Scientist: How does the starting nanobody sit on its target, a bacterial 2,4-dihydroxyhept-2-ene-1,7-dioic acid aldolase?

Target: MADLRGARPMQTEATVATQHGALYIKKLCRHFGHKVPVQRADNKARIEFPFGDCRIVVDDNHVHFTMTVAAPDDLSRAEQVVADHFVRMATHDQPQVVWNRSRS

Starting nanobody: QVKLQQSGGGLVQPGGSLRLSCAASESILRGYVVGWYRQAPGNQRELVATIGTNGRAVYADSVKGRFTISRDNAKNTVYLQMNNLEPGDTAVYYCNLDNFGSNGPDIDYWGQGTQVTVSS

Folding the sequences together gives this model.
């Protein structure tokens, strides 16, 4: 049976271990809020980049990122932009961001 | 070193249309998200529209359905088509190139601004 070529991933996520997630997400949201729409309430945030939608959930020990991009070619850029800025904000520890791509 | 040359703008009546242009002096659009911002007197600069390197556009709620952003990487030019203009659209409009810190430090460039005035 002839099947479609595999669909390219359009979603990626990361769970980052840190006890400082609320502070880091506050900084991240402040940085981008002057350039793109940002919503932040309670332990959740959303950043609407031109290349994709970034949703964030924070708990006591983790930050959970979920991003959906408009085109598969934007995934690498979206991952790089978010991770690089998050690591810059993470002044109390040196958390690693590991992305796991999936089909939306 | 990079210069953004803005053109277009002017005075129009409500319901009218204008097309703003922003040309970069170098072939750099490929690596940048392009944006249009506006600032009315006494207000902070606000986002109007952005268009990513893949052509995906994002609009402020106040302009959705009336404004269209586009980019032409071969001509190093970005456009903002503004239709059904309202007095609340009166502002200085700025074009912007922004790499969002991709592959290094945050780098952005701004045009000098173009006045748009909507009045009867």
């Amino acid at each position: 049976m002839a099947d479609l070529r595999g669909a390219r991933p359009m979603q990626t996520e990361a769970t980052v271990a840190t006890q400082h997630g609320a502070l880091y997400i506050k900084k991240l949201c402040r940085h981008f809020g002057h350039k793109v729409p940002v919503q932040r309430a309670d332990n959740k945030a959303r950043i609407e980049f031109p290349f994709g939608d970034c949703r964030i959930v924070v708990d006591d020990n983790h930050v959970h990122f979920t991003m959906t991009v408009a085109a598969p070619d934007d995934l690498s850029r979206a991952e790089q932009v978010v991770a690089d800025h998050f690591v810059r904000m993470a002044t109390h520890d040196q958390p690693q961001v590991v992305w796991n791509r999936s089909r939306s | 070193q990079v210069k953004l040359q803005q053109s277009g703008g002017g005075l129009v009546q409500p319901g009218g249309s204008l097309r703003l242009s922003c040309a970069a002096s170098e072939s750099i659009l490929r690596g940048y998200v392009v944006g249009w911002y506006r600032q009315a007197p006494g207000n902070q600069r606000e986002l109007v529209a952005t268009i990513g390197t893949n052509g995906r556009a994002v609009y402020a709620d106040s302009v959705k359905g009336r404004f269209t952003i586009s980019r032409d990487n071969a001509k190093n030019t970005v456009y903002l088509q503004m239709n059904n203009l309202e007095p609340g659209d009166t502002a200085v409009y700025y074009c912007n190139l922004d790499n969002f810190g991709s592959n290094g430090p945050d780098i952005d460039y701004w045009g000098q601004g173009t006045q748009v005035t909507v009045s009867s």

Colleague: All structures and outcomes here are computed, not measured. Numbering runs sequentially along each chain. In CDR3, F100 nestles among target F32, K35, V36, F49, P50 and V81, while D98 and D108 form salt bridges with target K35. CDR2 reaches target P50, A70 and D74.

Scientist: Binder V33, in CDR1, rests on target P50. Is the V33F variant predicted to bind more strongly?

Colleague: Yes, and it becomes the running best. The ring touches target P50, F51 and R77, probably covering surface that valine cannot reach.

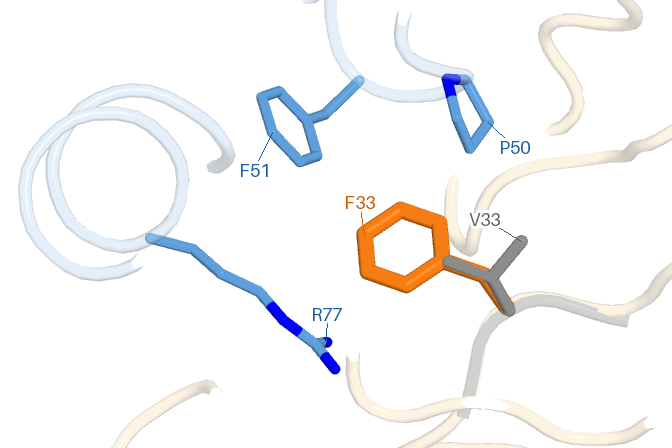
Close-up of V33F with target P50, F51 and R77, showing the old side chain in gray, the new in orange and target residues in blue. These views use one predicted model apiece and draw its polar contacts as dashes; a bond that most other predictions lack is treated as absent in the text.

Scientist: Binder N103, in CDR3, hydrogen-bonds to target Q80. What does N103G do to affinity?

Colleague: It raises predicted affinity, so it stays. Glycine bonds to Q80 through its backbone, perhaps helped by its flexibility.

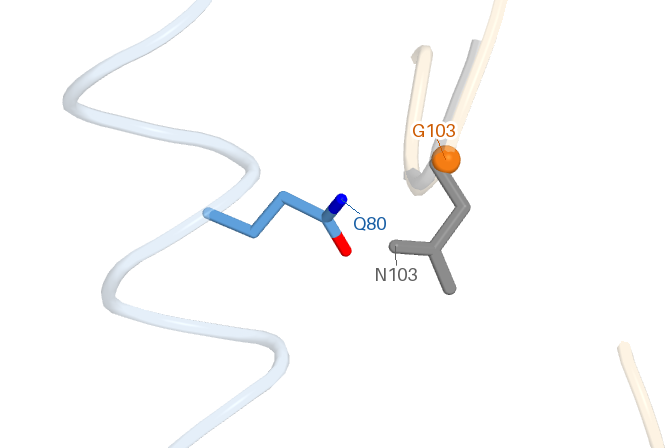
Close-up of N103G with target Q80.

Scientist: Binder G52, in CDR2, only grazes target P50. Does G52N cost us anything?

Colleague: Yes, a great deal of predicted binding, and no reliable pose emerges. There may be no room for a side chain.

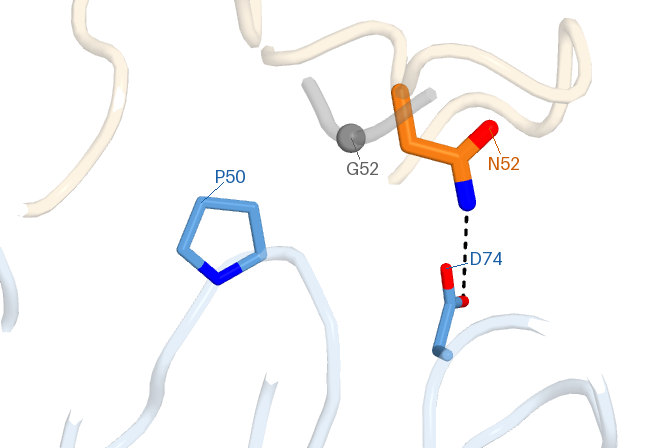
Close-up of G52N with target P50 and D74.

Scientist: The backbone of binder N99, in CDR3, hydrogen-bonds to target R77. Is N99Y predicted to bind more strongly?

Colleague: No, far more weakly, with the pose uncertain. The bulky ring may disturb the loop carrying binder F100.

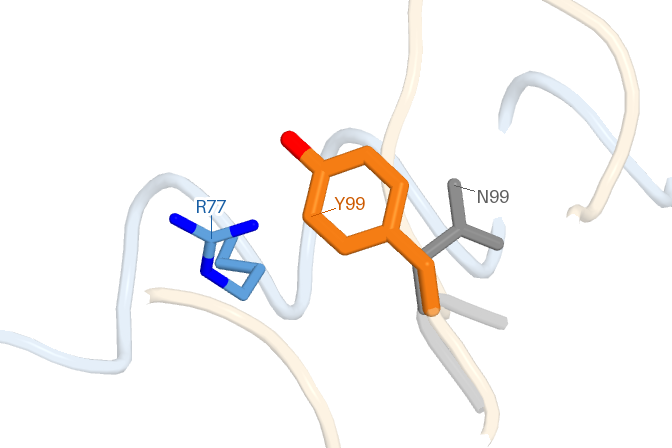
Close-up of N99Y with target R77.

Scientist: Binder G31, in CDR1, makes a backbone hydrogen bond to target R77, and S102, in CDR3, bonds to target R77 and Q80. What do G31F and S102I together do to affinity?

Colleague: They lower it in the prediction. F31 finds no stable contact, and I102 lies against target R77 and V81. Lost hydrogen bonds may matter, but neither mutation can be singled out.

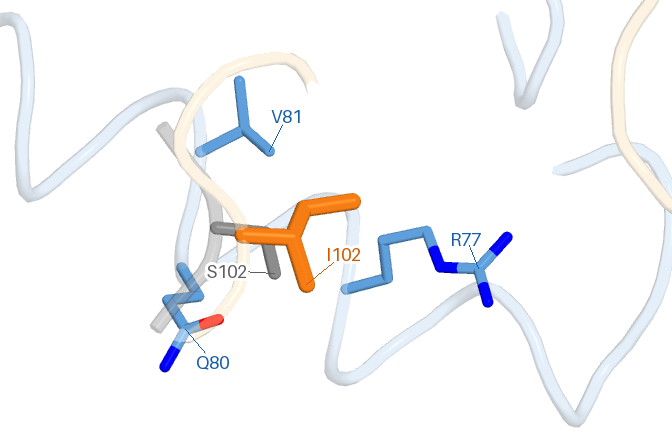
Close-up of S102I with target R77, Q80 and V81.

Scientist: Binder N54, in CDR2, hydrogen-bonds to target D74. Does N54S cost us anything?

Colleague: No, it gains predicted binding and joins the running best. Serine keeps the bond, and its smaller side chain may fit more easily.

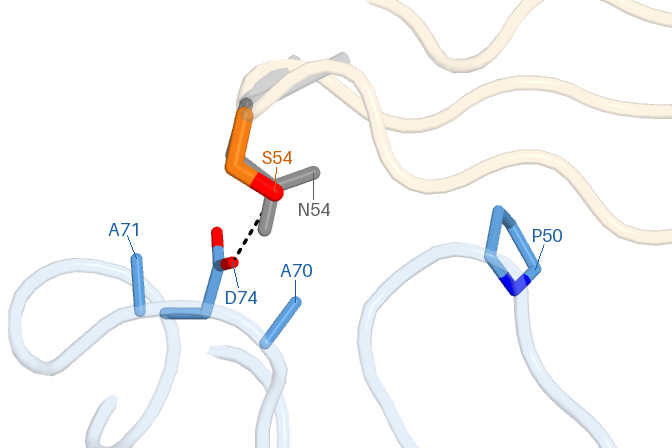
Close-up of N54S with target P50, A70, A71 and D74.

Scientist: Binder V58, in CDR2, now leans on target P37. Is V58D predicted to bind more strongly?

Colleague: No, far more weakly, and it cannot be placed with confidence. A carboxylate probably suits neither that proline nor nearby target E48.

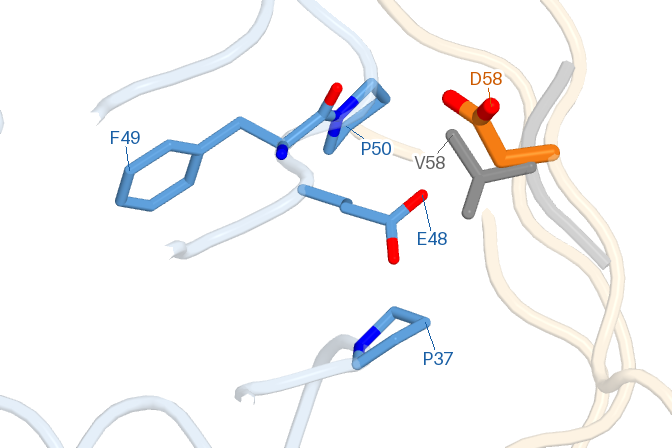
Close-up of V58D, laid onto the earlier design's pose, with target P37, E48, F49 and P50.

Scientist: Binder F100 now contacts target K35, V36, F49, P50, F51 and V81. What does F100R do to affinity?

Colleague: Predicted affinity falls. Arginine brings positive charge close to target K35, and probably suits this largely hydrophobic pocket less well than an aromatic ring.

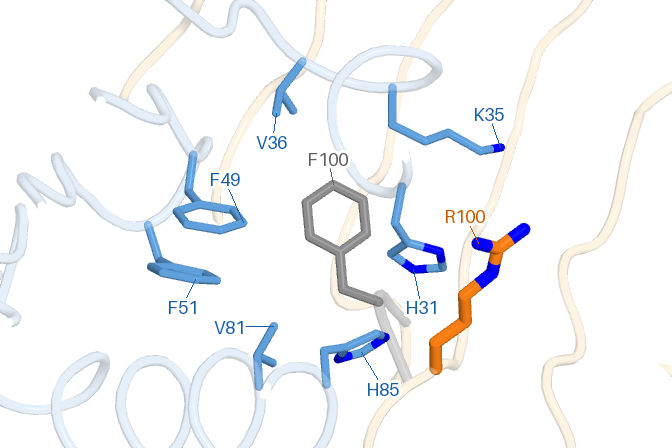
Close-up of F100R with target H31, K35, V36, F49, F51, V81 and H85.

Scientist: Binder R56, in CDR2, bonds to the backbone of target F49 and lies across target P50, G52 and A70. Does R56G cost us anything?

Colleague: Yes, predicted binding drops. Glycine merely brushes P50, so the long side chain's packing and hydrogen bond are probably missed.

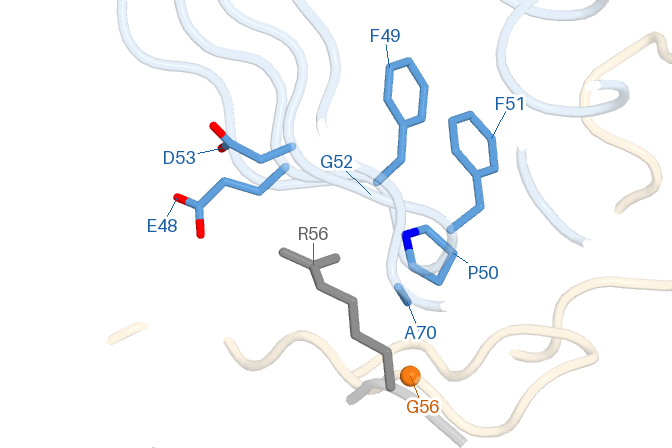
Close-up of R56G with target E48, F49, P50, F51, G52, D53 and A70.

Scientist: Binder S54 hydrogen-bonds to target D74. Is S54T predicted to bind more strongly?

Colleague: No, more weakly. Threonine settles against target A70 and A71 and loses the bond, perhaps because its extra methyl turns the hydroxyl away.

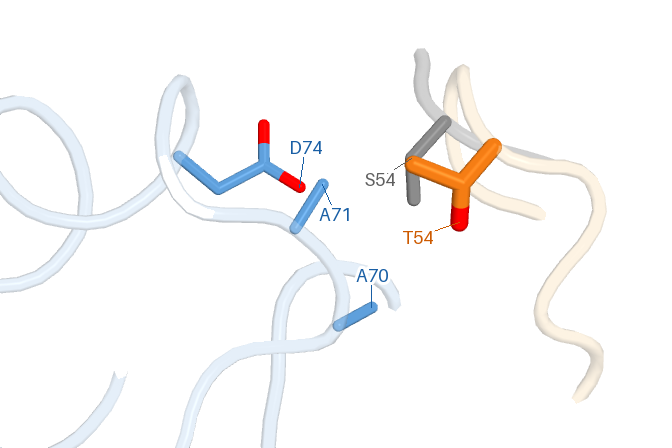
Close-up of S54T with target A70, A71 and D74.

Scientist: Binder F33 covers target P50, F51 and R77. What does F33P do to affinity?

Colleague: Nothing meaningful in the prediction, and the running best keeps F33. Proline touches only P50, but binder N96 and D108 gain bonds to target K35 while other contacts go. Rearrangement may compensate, so ring size cannot be the whole story.

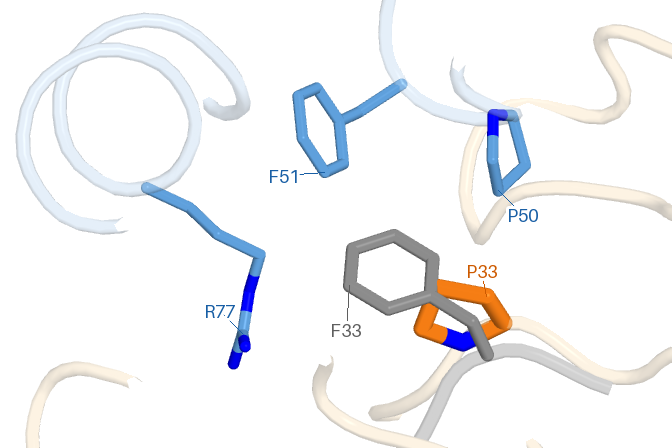
Close-up of F33P with target P50, F51 and R77.

Scientist: With F33 on that same patch and binder N99 now barely reaching target R77, does combining F33L and N99Y cost us anything?

Colleague: Yes, the predicted loss is large. The pose shifts, with L33 on target K35, V36 and P50, and Y99 on R77. Framework Y37 and L47 lose their contacts with target K35 and V36. N99Y is suspect, given its result alone, but leucine's share is unknown.

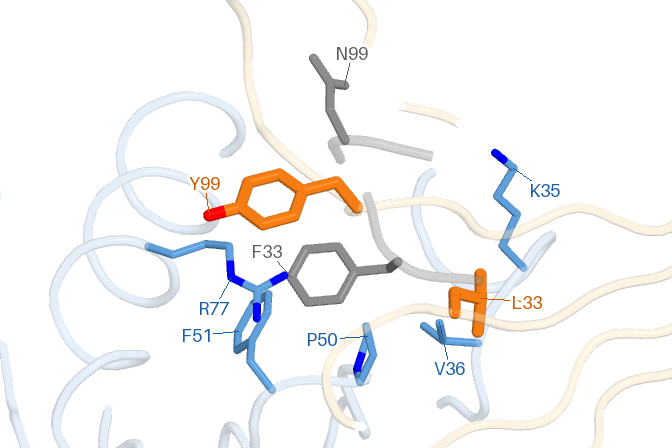
Close-up of F33L and N99Y with target K35, V36, P50, F51 and R77.

Scientist: Binder V58 sits against target P37. Is V58S predicted to bind more strongly?

Colleague: No, far more weakly. Serine holds no lasting contact. Since both serine and aspartate fare badly, nonpolar packing probably matters here, beyond any effect of charge.

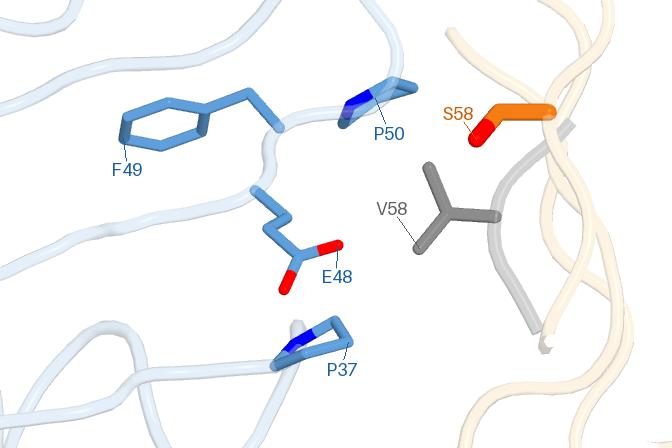
Close-up of V58S with target P37, E48, F49 and P50.

Scientist: Binder T53, in CDR2, bonds to target D74, and binder D98 pairs with target K35. What do T53G and D98P do to affinity?

Colleague: They lower it sharply in the prediction. Neither new residue keeps a steady contact. Lost bonds or altered loop shapes could be responsible, and the two mutations' effects cannot be separated.

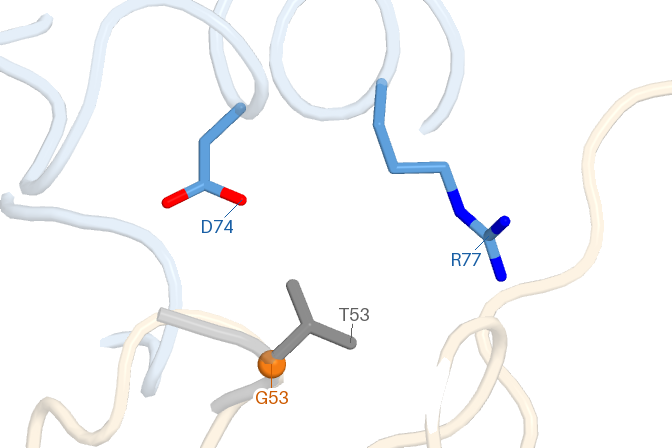
Close-up of T53G with target D74 and R77.

Scientist: Binder I51, in CDR2, hardly touches target P50, and D98 has its salt bridge to target K35. Do I51L and D98F cost us anything?

Colleague: No, predicted binding improves, and both enter the running best. L51 still only skims P50, while F98 lies against K35 and P50. Binder N96 gains a bond to K35, though T53 loses its bond to D74. Packing on lysine's hydrocarbon stem may replace the salt bridge, but neither mutation is tested alone.

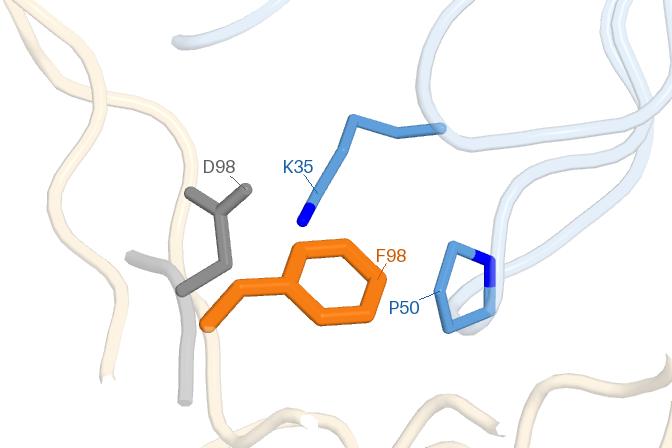
Close-up of D98F with target K35 and P50.

Scientist: Binder G52 grazes target P50, and D108, in CDR3, pairs with target K35. Is the variant with G52I and D108N predicted to bind more strongly?

Colleague: No, far more weakly, with no trustworthy pose. Crowding at position 52 would fit the G52N result, but removing the charge at 108 may also contribute.

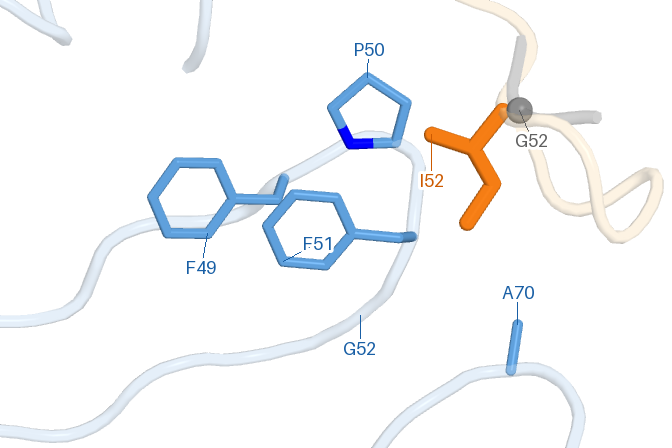
Close-up of G52I, laid onto the earlier design's pose, with target F49, P50, F51, G52 and A70.

Scientist: Binder G31 now scarcely reaches target R77. What does G31S do to affinity?

Colleague: Predicted affinity holds steady, and glycine stays. Serine is just as peripheral, which may explain the tolerance.

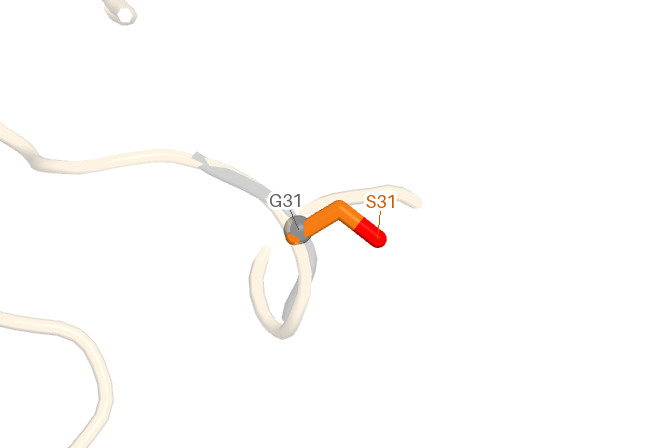
Close-up of G31S, with no target residue close enough to be drawn.

Scientist: Binder S54 still bonds to target D74. Does S54D cost us anything?

Colleague: Yes, much predicted binding is lost. Aspartate puts negative charge beside D74, probably repelling it, and binder R56 loses contact with target A70.

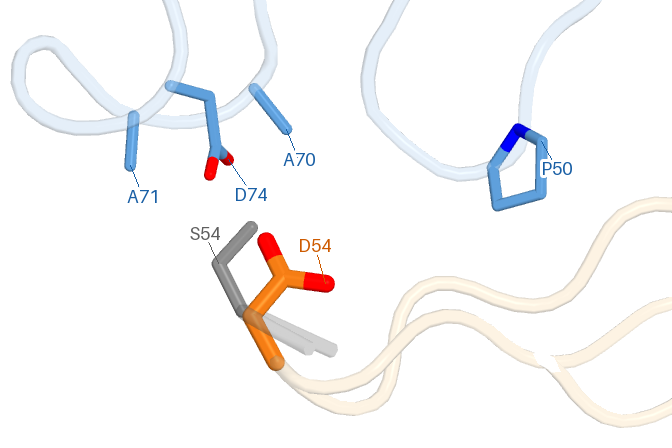
Close-up of S54D with target P50, A70, A71 and D74.

Scientist: Which design comes out best overall?

Colleague: The one carrying V33F, I51L, N54S, D98F and N103G. It is predicted to bind far better than the start, with a confidently modelled interface.

Final nanobody: QVKLQQSGGGLVQPGGSLRLSCAASESILRGYFVGWYRQAPGNQRELVATLGTSGRAVYADSVKGRFTISRDNAKNTVYLQMNNLEPGDTAVYYCNLFNFGSGGPDIDYWGQGTQVTVSS

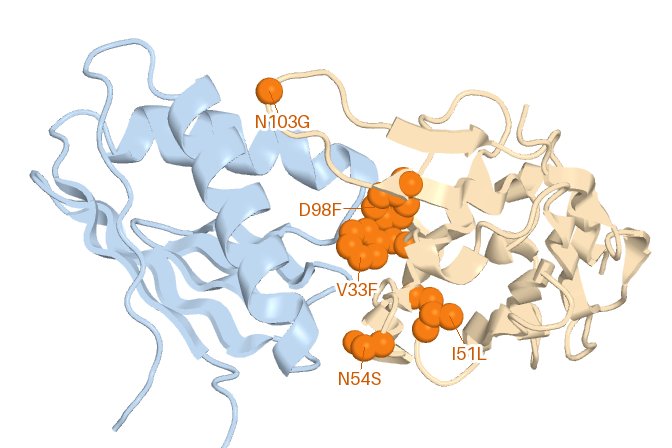
The whole final complex, with the target pale blue, the binder pale orange and side chains that differ from the start as orange spheres.

Scientist: So what does this target want from a binder?

Colleague: The predictions favor a nonpolar core: binder F100 among target F32, K35, F49 and V81, V58 on target P37, and F33 on target P50, though proline does about as well there. F98 also fits, on evidence shared with L51.

Around that core, they favor a small hydrogen-bond donor at binder 54 for target D74, and the long R56 reaching the backbone of target F49. Glycine suits binder 52 and 103. The best model also keeps binder Y37, N96 and D108 bonded to target K35, and D106 to target H31 and H85, although none is tested alone.

They disfavor larger residues at binder 52, tyrosine at 99, polar replacements at 58 and threonine at 54, along with like charges such as arginine at 100 near target K35 or aspartate at 54 beside target D74.